The target is a bacterial polyketide cyclase, or possibly one domain of it, and the binder is a nanobody.

Target sequence: MPHPVRTLTVNIERSCETVAVFLAEPLNFPAWATGLASGIAPGTQGSGAAPDEWIAEAPQGAVFVRFSPANPFGIADHWVRLPDDTVVYVPLRAMRNGSGTTVALTLFRLPGMDDAQFEADAQWVQRDLAKLKTVLESAAA

Starting nanobody: QVQLQESGGGLVQPGGSLRLSCAASGSISDFVVTGWYRQPPGKQREWVATINSGGTTNYADSVKGRFAISRDNAKNTVYLQMNDLKPEDTAVYYCNALEDGSLSWGQGTQVTVSS

Predicted starting complex, target first:
Amino acid sequence: MPHPVRTLTVNIERSCETVAVFLAEPLNFPAWATGLASGIAPGTQGSGAAPDEWIAEAPQGAVFVRFSPANPFGIADHWVRLPDDTVVYVPLRAMRNGSGTTVALTLFRLPGMDDAQFEADAQWVQRDLAKLKTVLESAAA
Amino acid sequence: QVQLQESGGGLVQPGGSLRLSCAASGSISDFVVTGWYRQPPGKQREWVATINSGGTTNYADSVKGRFAISRDNAKNTVYLQMNDLKPEDTAVYYCNALEDGSLSWGQGTQVTVSS
Repeated sequence: MPHPVRTLTVNIERSCETVAVFLAEPLNFPAWATGLASGIAPGTQGSGAAPDEWIAEAPQGAVFVRFSPANPFGIADHWVRLPDDTVVYVPLRAMRNGSGTTVALTLFRLPGMDDAQFEADAQWVQRDLAKLKTVLESAAA
Repeated sequence: QVQLQESGGGLVQPGGSLRLSCAASGSISDFVVTGWYRQPPGKQREWVATINSGGTTNYADSVKGRFAISRDNAKNTVYLQMNDLKPEDTAVYYCNALEDGSLSWGQGTQVTVSS
């Protein structure tokens, strides 16, 4: 059964190549993605992280994150593994749109999450996407 | 790809000041965004500040009001002015820069705040 879904978007006046490069670097996430990370680092031996996982300081505590491999398609999907080993798939895409970029992030409602929690998550993502736009664009004249 | 080299780190007493420099091998007028990050001993690397191409700055809450990021296009250098330094500011400081289609990092400079 498919879960309820929200896709949130932002338009950014930068080339898709530039936006994709920014999103592909995990260390850039704390500059904009406040719902995921105030800090992030590669997993180390003994940390409980898998070989390709990072450790992120999320608002509710430390989580593990696996990122998409390098690709030419603007894919910056990530998989967040919670302390109870639940894995949350977060599609994140940079798409060419004219001379700029549309960034899309998809949220799937987890089992046991009510509509108010899901809407709050969507609002947080929208604020983070607005922050991403601010970081990547020059201030409007 | 641009090469970045940090300098200006060192040992300083609490309450002191340092200015870090991030010298670029090419023109910084082409930078979309440049930033400073730091890695305290035994902790994760954390974001400190960014400055975008239009001069808009953004700071982590822990440094807001004490640190100032700036750029000097004539010298191809980005600066981090650090004032009222505290022991918790002890870290290796890194700069990075996003050009069109390319992200580059520096090698880092050590800042130690200790009496």

The site on the target is largely helical. It offers hydrophobic side chains (Val21, Phe22, Leu27, Val135, Leu136) among polar and charged ones (Arg14, Glu17, Thr18, Glu25, Asn28, Lys131).

Numbering runs sequentially along each chain, not by an antibody scheme, and every change is made in the nanobody. All structures and effects on binding are a model's predictions, plausible guesses that have not been measured.

## Lysine at 52

Q: Asn52, in the nanobody's CDR2, hydrogen-bonds to the target backbone at Thr134 and Glu137. What does N52K do?

A: Predicted affinity falls sharply, and the model cannot place the nanobody reliably. A short amide suits close bonding to a backbone, and the long, charged lysine probably cannot reproduce that geometry.

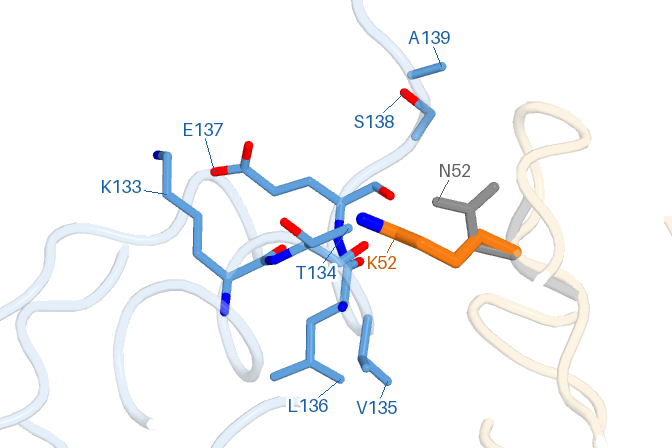
N52K laid onto the earlier pose near target residues Lys133 to Ala139, with the old side chain gray, the new one orange and the target blue. Each close-up shows one of several predicted models, with close polar atoms joined by dashes; only those that persist from model to model count as bonds in the text.

## Neighbors in CDR2

Q: Beside Asn52, the nanobody's Ser53 hydrogen-bonds to the target's Arg14. How does N52L+S53T fare?

A: It is expected to be a much weaker binder, with no dependable binding mode. Leucine's side chain cannot hydrogen-bond, whereas threonine keeps a hydroxyl. That makes N52L the likelier cause, though the two are not separated.

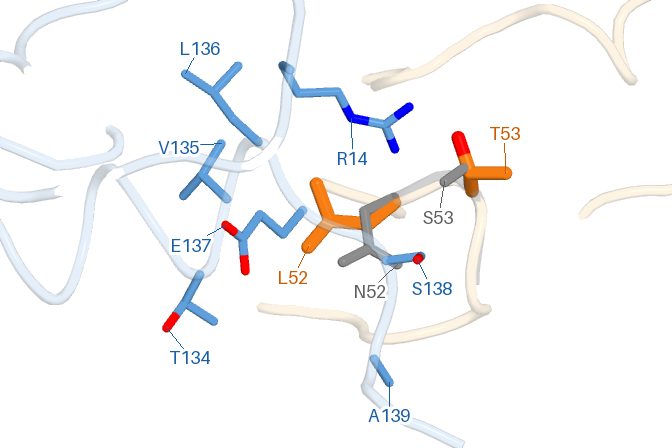
N52L+S53T laid onto the earlier pose, with target residues Arg14 and Thr134 to Ala139.

## Aspartate at 32, leucine at 102

Q: Val32 in CDR1 rests against the target's Arg14, Thr18 and Leu136, while Ser102 in CDR3 only grazes its Val21. What follows from V32D+S102L?

A: A large predicted loss follows, and the pose becomes uncertain. Aspartate might pair with Arg14, but it would also put a charge against Leu136, which may be costly. The leucine could contribute too.

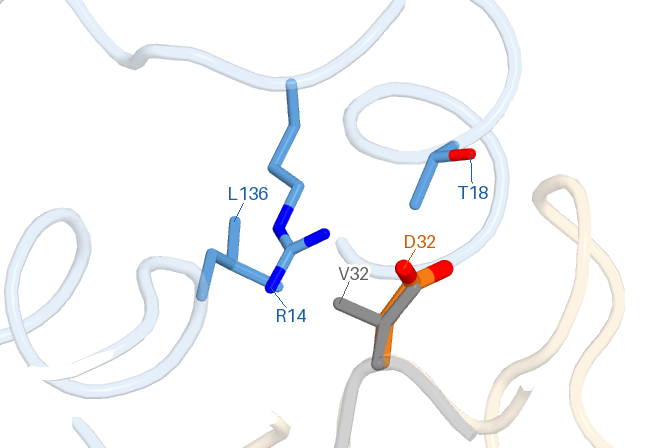
V32D laid onto the earlier pose, with target residues Arg14, Thr18 and Leu136.

## Methionine and alanine in CDR3

Q: The backbone of the nanobody's Gly101 hydrogen-bonds to the target's Thr18, and Leu103 lies against the target's Glu25. What about G101M+L103A?

A: The modelled interface deteriorates severely, leaving no trustworthy pose. Methionine may crowd the loop against the helix, alanine may offer too little surface, or both.

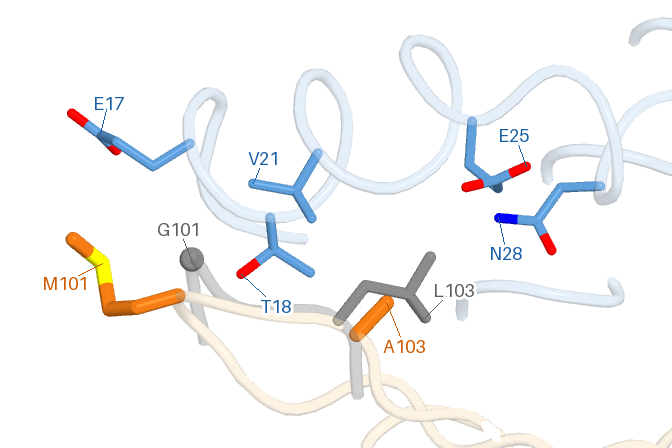
G101M+L103A, with target residues Glu17, Thr18, Val21, Glu25 and Asn28.

## Glycine at 32

Q: V32G removes the side chain that meets the target's Arg14, Thr18 and Leu136. What happens?

A: Predicted affinity is far lower, and the model settles on no clear arrangement. This change stands alone, so the valine itself appears important, probably for filling that space and perhaps for steadying CDR1.

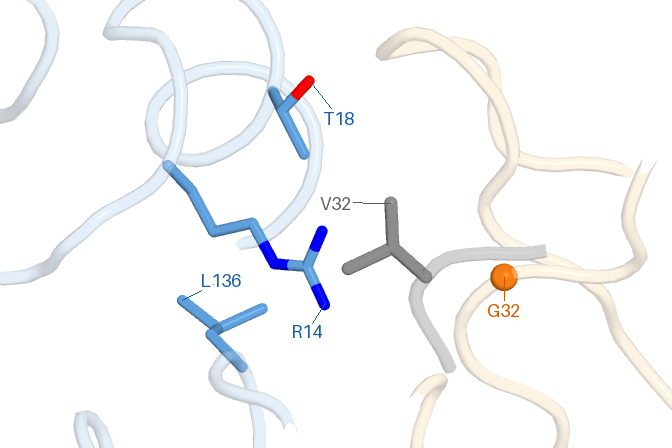
V32G laid onto the earlier pose, with target residues Arg14, Thr18 and Leu136.

## Histidine at 52, methionine at 101

Q: N52H+G101M replaces the nanobody's Asn52, bonded to the target backbone, and Gly101, bonded to the target's Thr18. How does this pair do?

A: Predicted affinity falls steeply, with no reliable docking. Histidine can hydrogen-bond, but its ring may not fit where the amide does. Methionine has now appeared in two large predicted losses, though never alone.

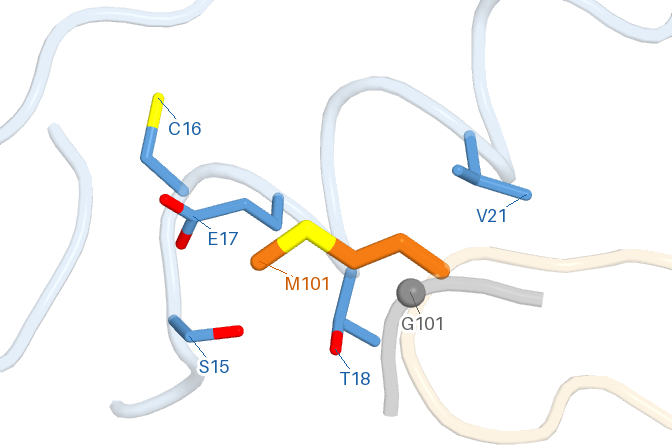
G101M laid onto the earlier pose, with target residues Ser15 to Thr18 and Val21.

## Arginine at 32, proline at 58

Q: Val32 sits against the target's Arg14, Thr18 and Leu136, and Asn58 in CDR2 brushes its Ala31 and Lys131. What does V32R+N58P bring?

A: It brings a large predicted loss and no credible pose. Arginine would place bulk and positive charge beside Arg14, while proline could distort the nanobody's backbone. Either might suffice.

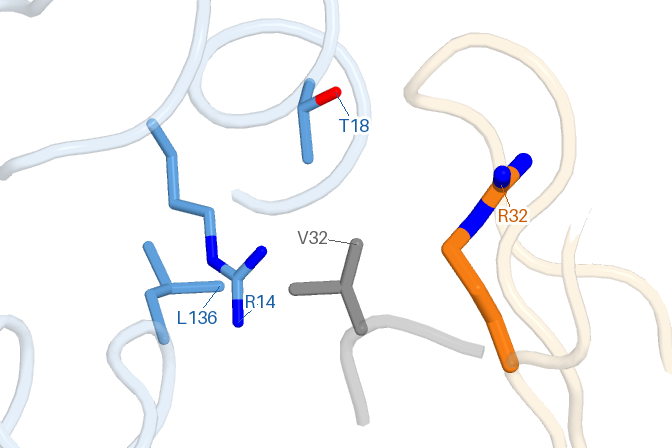
V32R laid onto the earlier pose, with target residues Arg14, Thr18 and Leu136.

## Valine at 103

Q: The nanobody's Leu103 leans on the target's Glu25. What comes of shortening it with L103V?

A: Predicted affinity rises, and this variant becomes the best design so far. Val103 meets the target's Val21 instead, although the nanobody's Trp105 loses contact with the target's Leu27. A compact, branched side chain probably suits this hydrophobic partner.

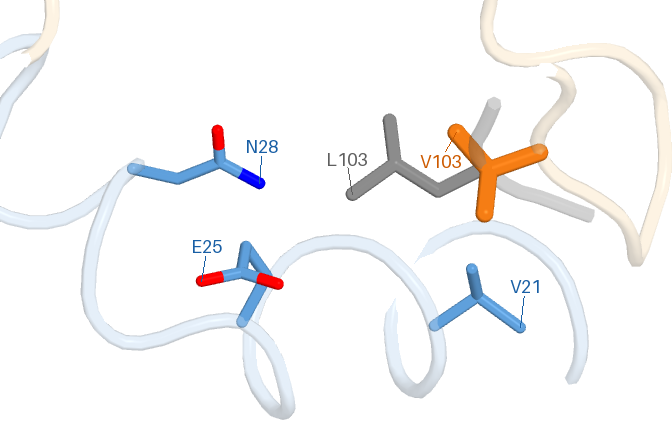
L103V, with target residues Val21, Glu25 and Asn28.

## Leucine at 31, valine at 58

Q: In the design carrying L103V, Phe31 of CDR1 has no steady target contact, while Asn58 hydrogen-bonds to the target's Lys131 and the backbone of its Ala31. What does F31L+N58V do?

A: The modelled interface improves, and both changes are carried forward. The nanobody's Leu31 still has no steady contact, but Val58 nestles against the target's Ala31 and Lys131. Elsewhere, the nanobody's Asp30 gains a salt bridge to Arg14, Asn52 gains a bond to the Val135 backbone, and Val32 loses Leu136. Nonpolar contact at 58 may serve better than the hydrogen bonds did, but F31L could also help by reshaping CDR1.

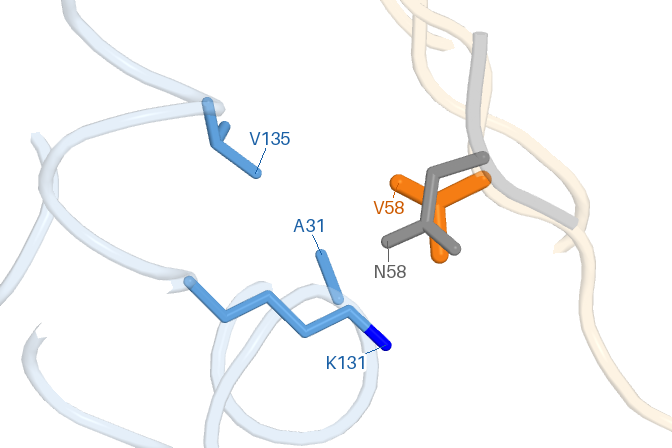
N58V, with target residues Ala31, Lys131 and Val135.

## Isoleucine at 54

Q: Gly54 in CDR2 makes only slight contact with the target's Ser138 and Ala139. What is the effect of G54I?

A: The variant is expected to be a far weaker binder than the best design so far, and its placement is uncertain. There may be no room for a side chain, or the turn may need backbone angles that favor glycine.

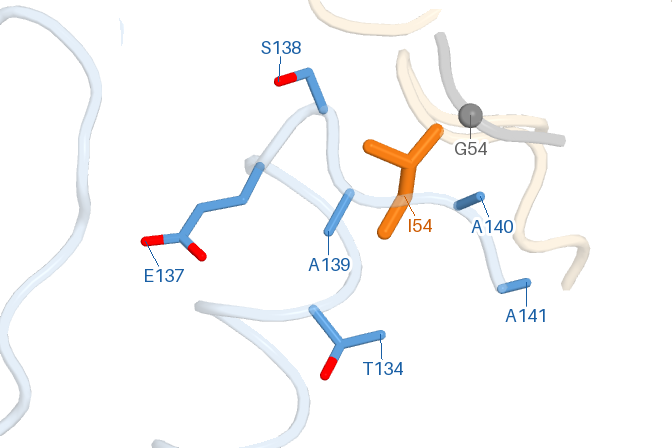
G54I laid onto the earlier pose, with target residues Thr134 and Glu137 to Ala141.

## Proline at 30, asparagine at 54

Q: The nanobody's Asp30 pairs with the target's Arg14, and Gly54 skims its Ser138 and Ala139. How does D30P+G54N compare?

A: Predicted affinity is much lower, with no convincing pose. Proline cannot form the salt bridge and constrains CDR1. Asparagine often tolerates glycine-like turns, so crowding at 54 is plausible, but its share of the loss is unknown.

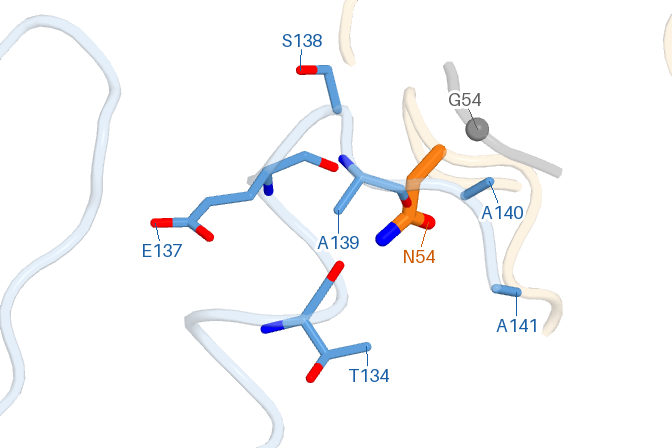
G54N laid onto the earlier pose, with target residues Thr134 and Glu137 to Ala141.

## Serine at 56

Q: Thr56 in CDR2 lightly touches the target's Thr134. What does removing a methyl group with T56S do?

A: Predicted affinity is about the same, and the change is not kept. Ser56 grazes the target's Thr134 and Ala141, while Asn52 trades its bond to the Val135 backbone for a simple contact. The methyl apparently contributes little.

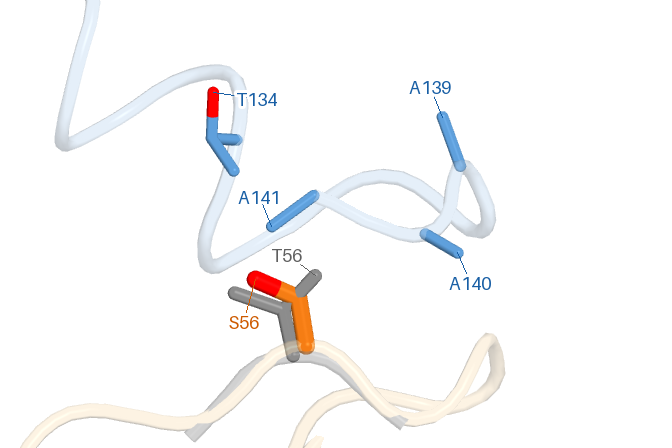
T56S, with target residues Thr134 and Ala139 to Ala141.

## Serine at 101, isoleucine at 103

Q: In CDR3, Gly101 bonds through its backbone to the target's Thr18, and Val103 contacts the target's Val21. What results from G101S+V103I?

A: The result is a predicted gain, and this becomes the best design so far. Ser101 lies against the target's Glu17, and the nanobody's Asp100 gains a backbone-to-backbone bond with Thr18. Ile103 reaches both Val21 and Glu25, plausibly combining valine's branching with leucine's reach.

In CDR1, Val32 regains the target's Leu136, Val33 exchanges Leu136 for Phe22, and Asp30 loses its salt bridge, which therefore seems dispensable. Neither change can be credited alone.

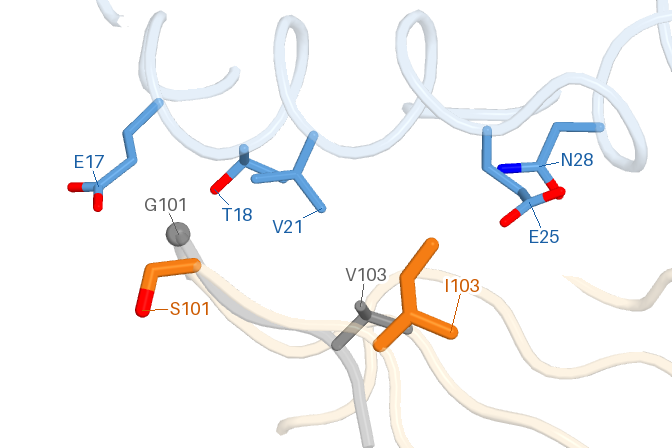
G101S+V103I, with target residues Glu17, Thr18, Val21, Glu25 and Asn28.

## Threonine at 33, proline at 101

Q: The nanobody's Val33 rests on the target's Phe22 and Val135, and Ser101 on its Glu17. What about V33T+S101P?

A: Predicted affinity falls. Thr33 only brushes Phe22, Val135 and Leu136. Pro101 keeps the Glu17 contact, but Asp100 loses its backbone bonds to Thr18, and Val58 loses Lys131. A hydroxyl probably suits the hydrophobic patch poorly, and proline may distort CDR3.

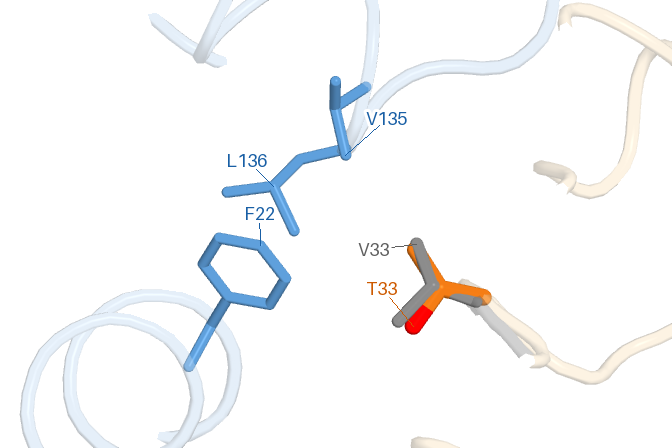
V33T, with target residues Phe22, Val135 and Leu136.

## Valine at 52, serine at 100

Q: The nanobody's Asn52 bonds to the target backbone at Thr134, Val135 and Glu137, and Asp100 bonds through its own backbone to the target's Thr18. What does N52V+D100S do?

A: The modelled interface deteriorates greatly, and no pose can be trusted. Valine lacks the amide, while serine could in principle keep the backbone bonds. That points toward position 52 without isolating it.

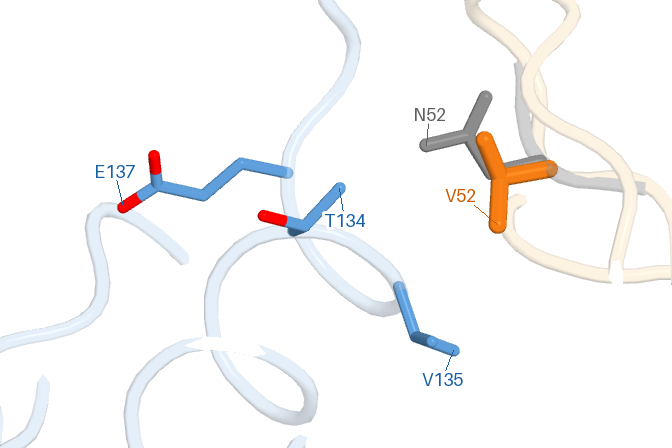
N52V laid onto the earlier pose, with target residues Thr134, Val135 and Glu137.

## The resulting design

The best design overall differs from the start by F31L+N58V+G101S+L103I. Its predicted affinity is far higher, and its interface is modelled with confidence.

Final nanobody: QVQLQESGGGLVQPGGSLRLSCAASGSISDLVVTGWYRQPPGKQREWVATINSGGTTVYADSVKGRFAISRDNAKNTVYLQMNDLKPEDTAVYYCNALEDSSISWGQGTQVTVSS

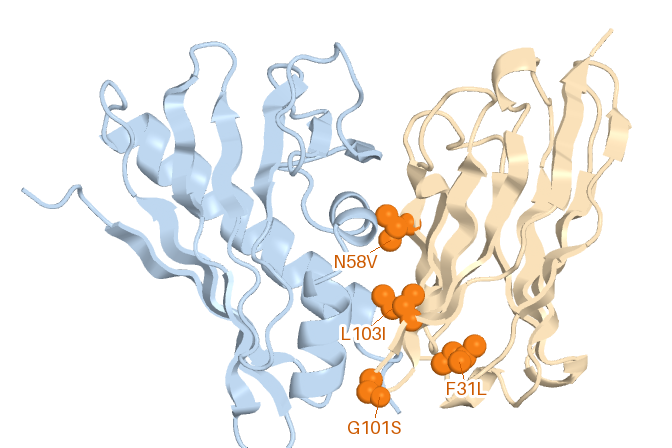
The whole final complex, with the target pale blue, the nanobody pale orange and the side chains that differ from the start as orange spheres.

## What this target wants

The predictions favor compact hydrophobic side chains on the nanobody: Val32 against the target's Arg14, Thr18 and Leu136, Val33 against Phe22 and Val135, and Val58 against Ala31 and Lys131. At 103 they favor valine or isoleucine facing the target's Val21. The nanobody's Leu98, Tyr37, Gln44, Trp47 and Trp105 also contact the target, but were never varied.

The favored polar contacts are short and precise: the nanobody's Asn52 to the target backbone, Ser53 to Arg14, and the Asp100 backbone to Thr18. Glycine at 54 and a small residue at 101 appear to suit their loops, while 56 accepts serine or threonine.

Single changes argue against lysine at 52, glycine at 32 and isoleucine at 54. Paired changes argue less firmly against other replacements at 52 and 54, charge at 32, a polar residue at 33, and methionine or proline at 101.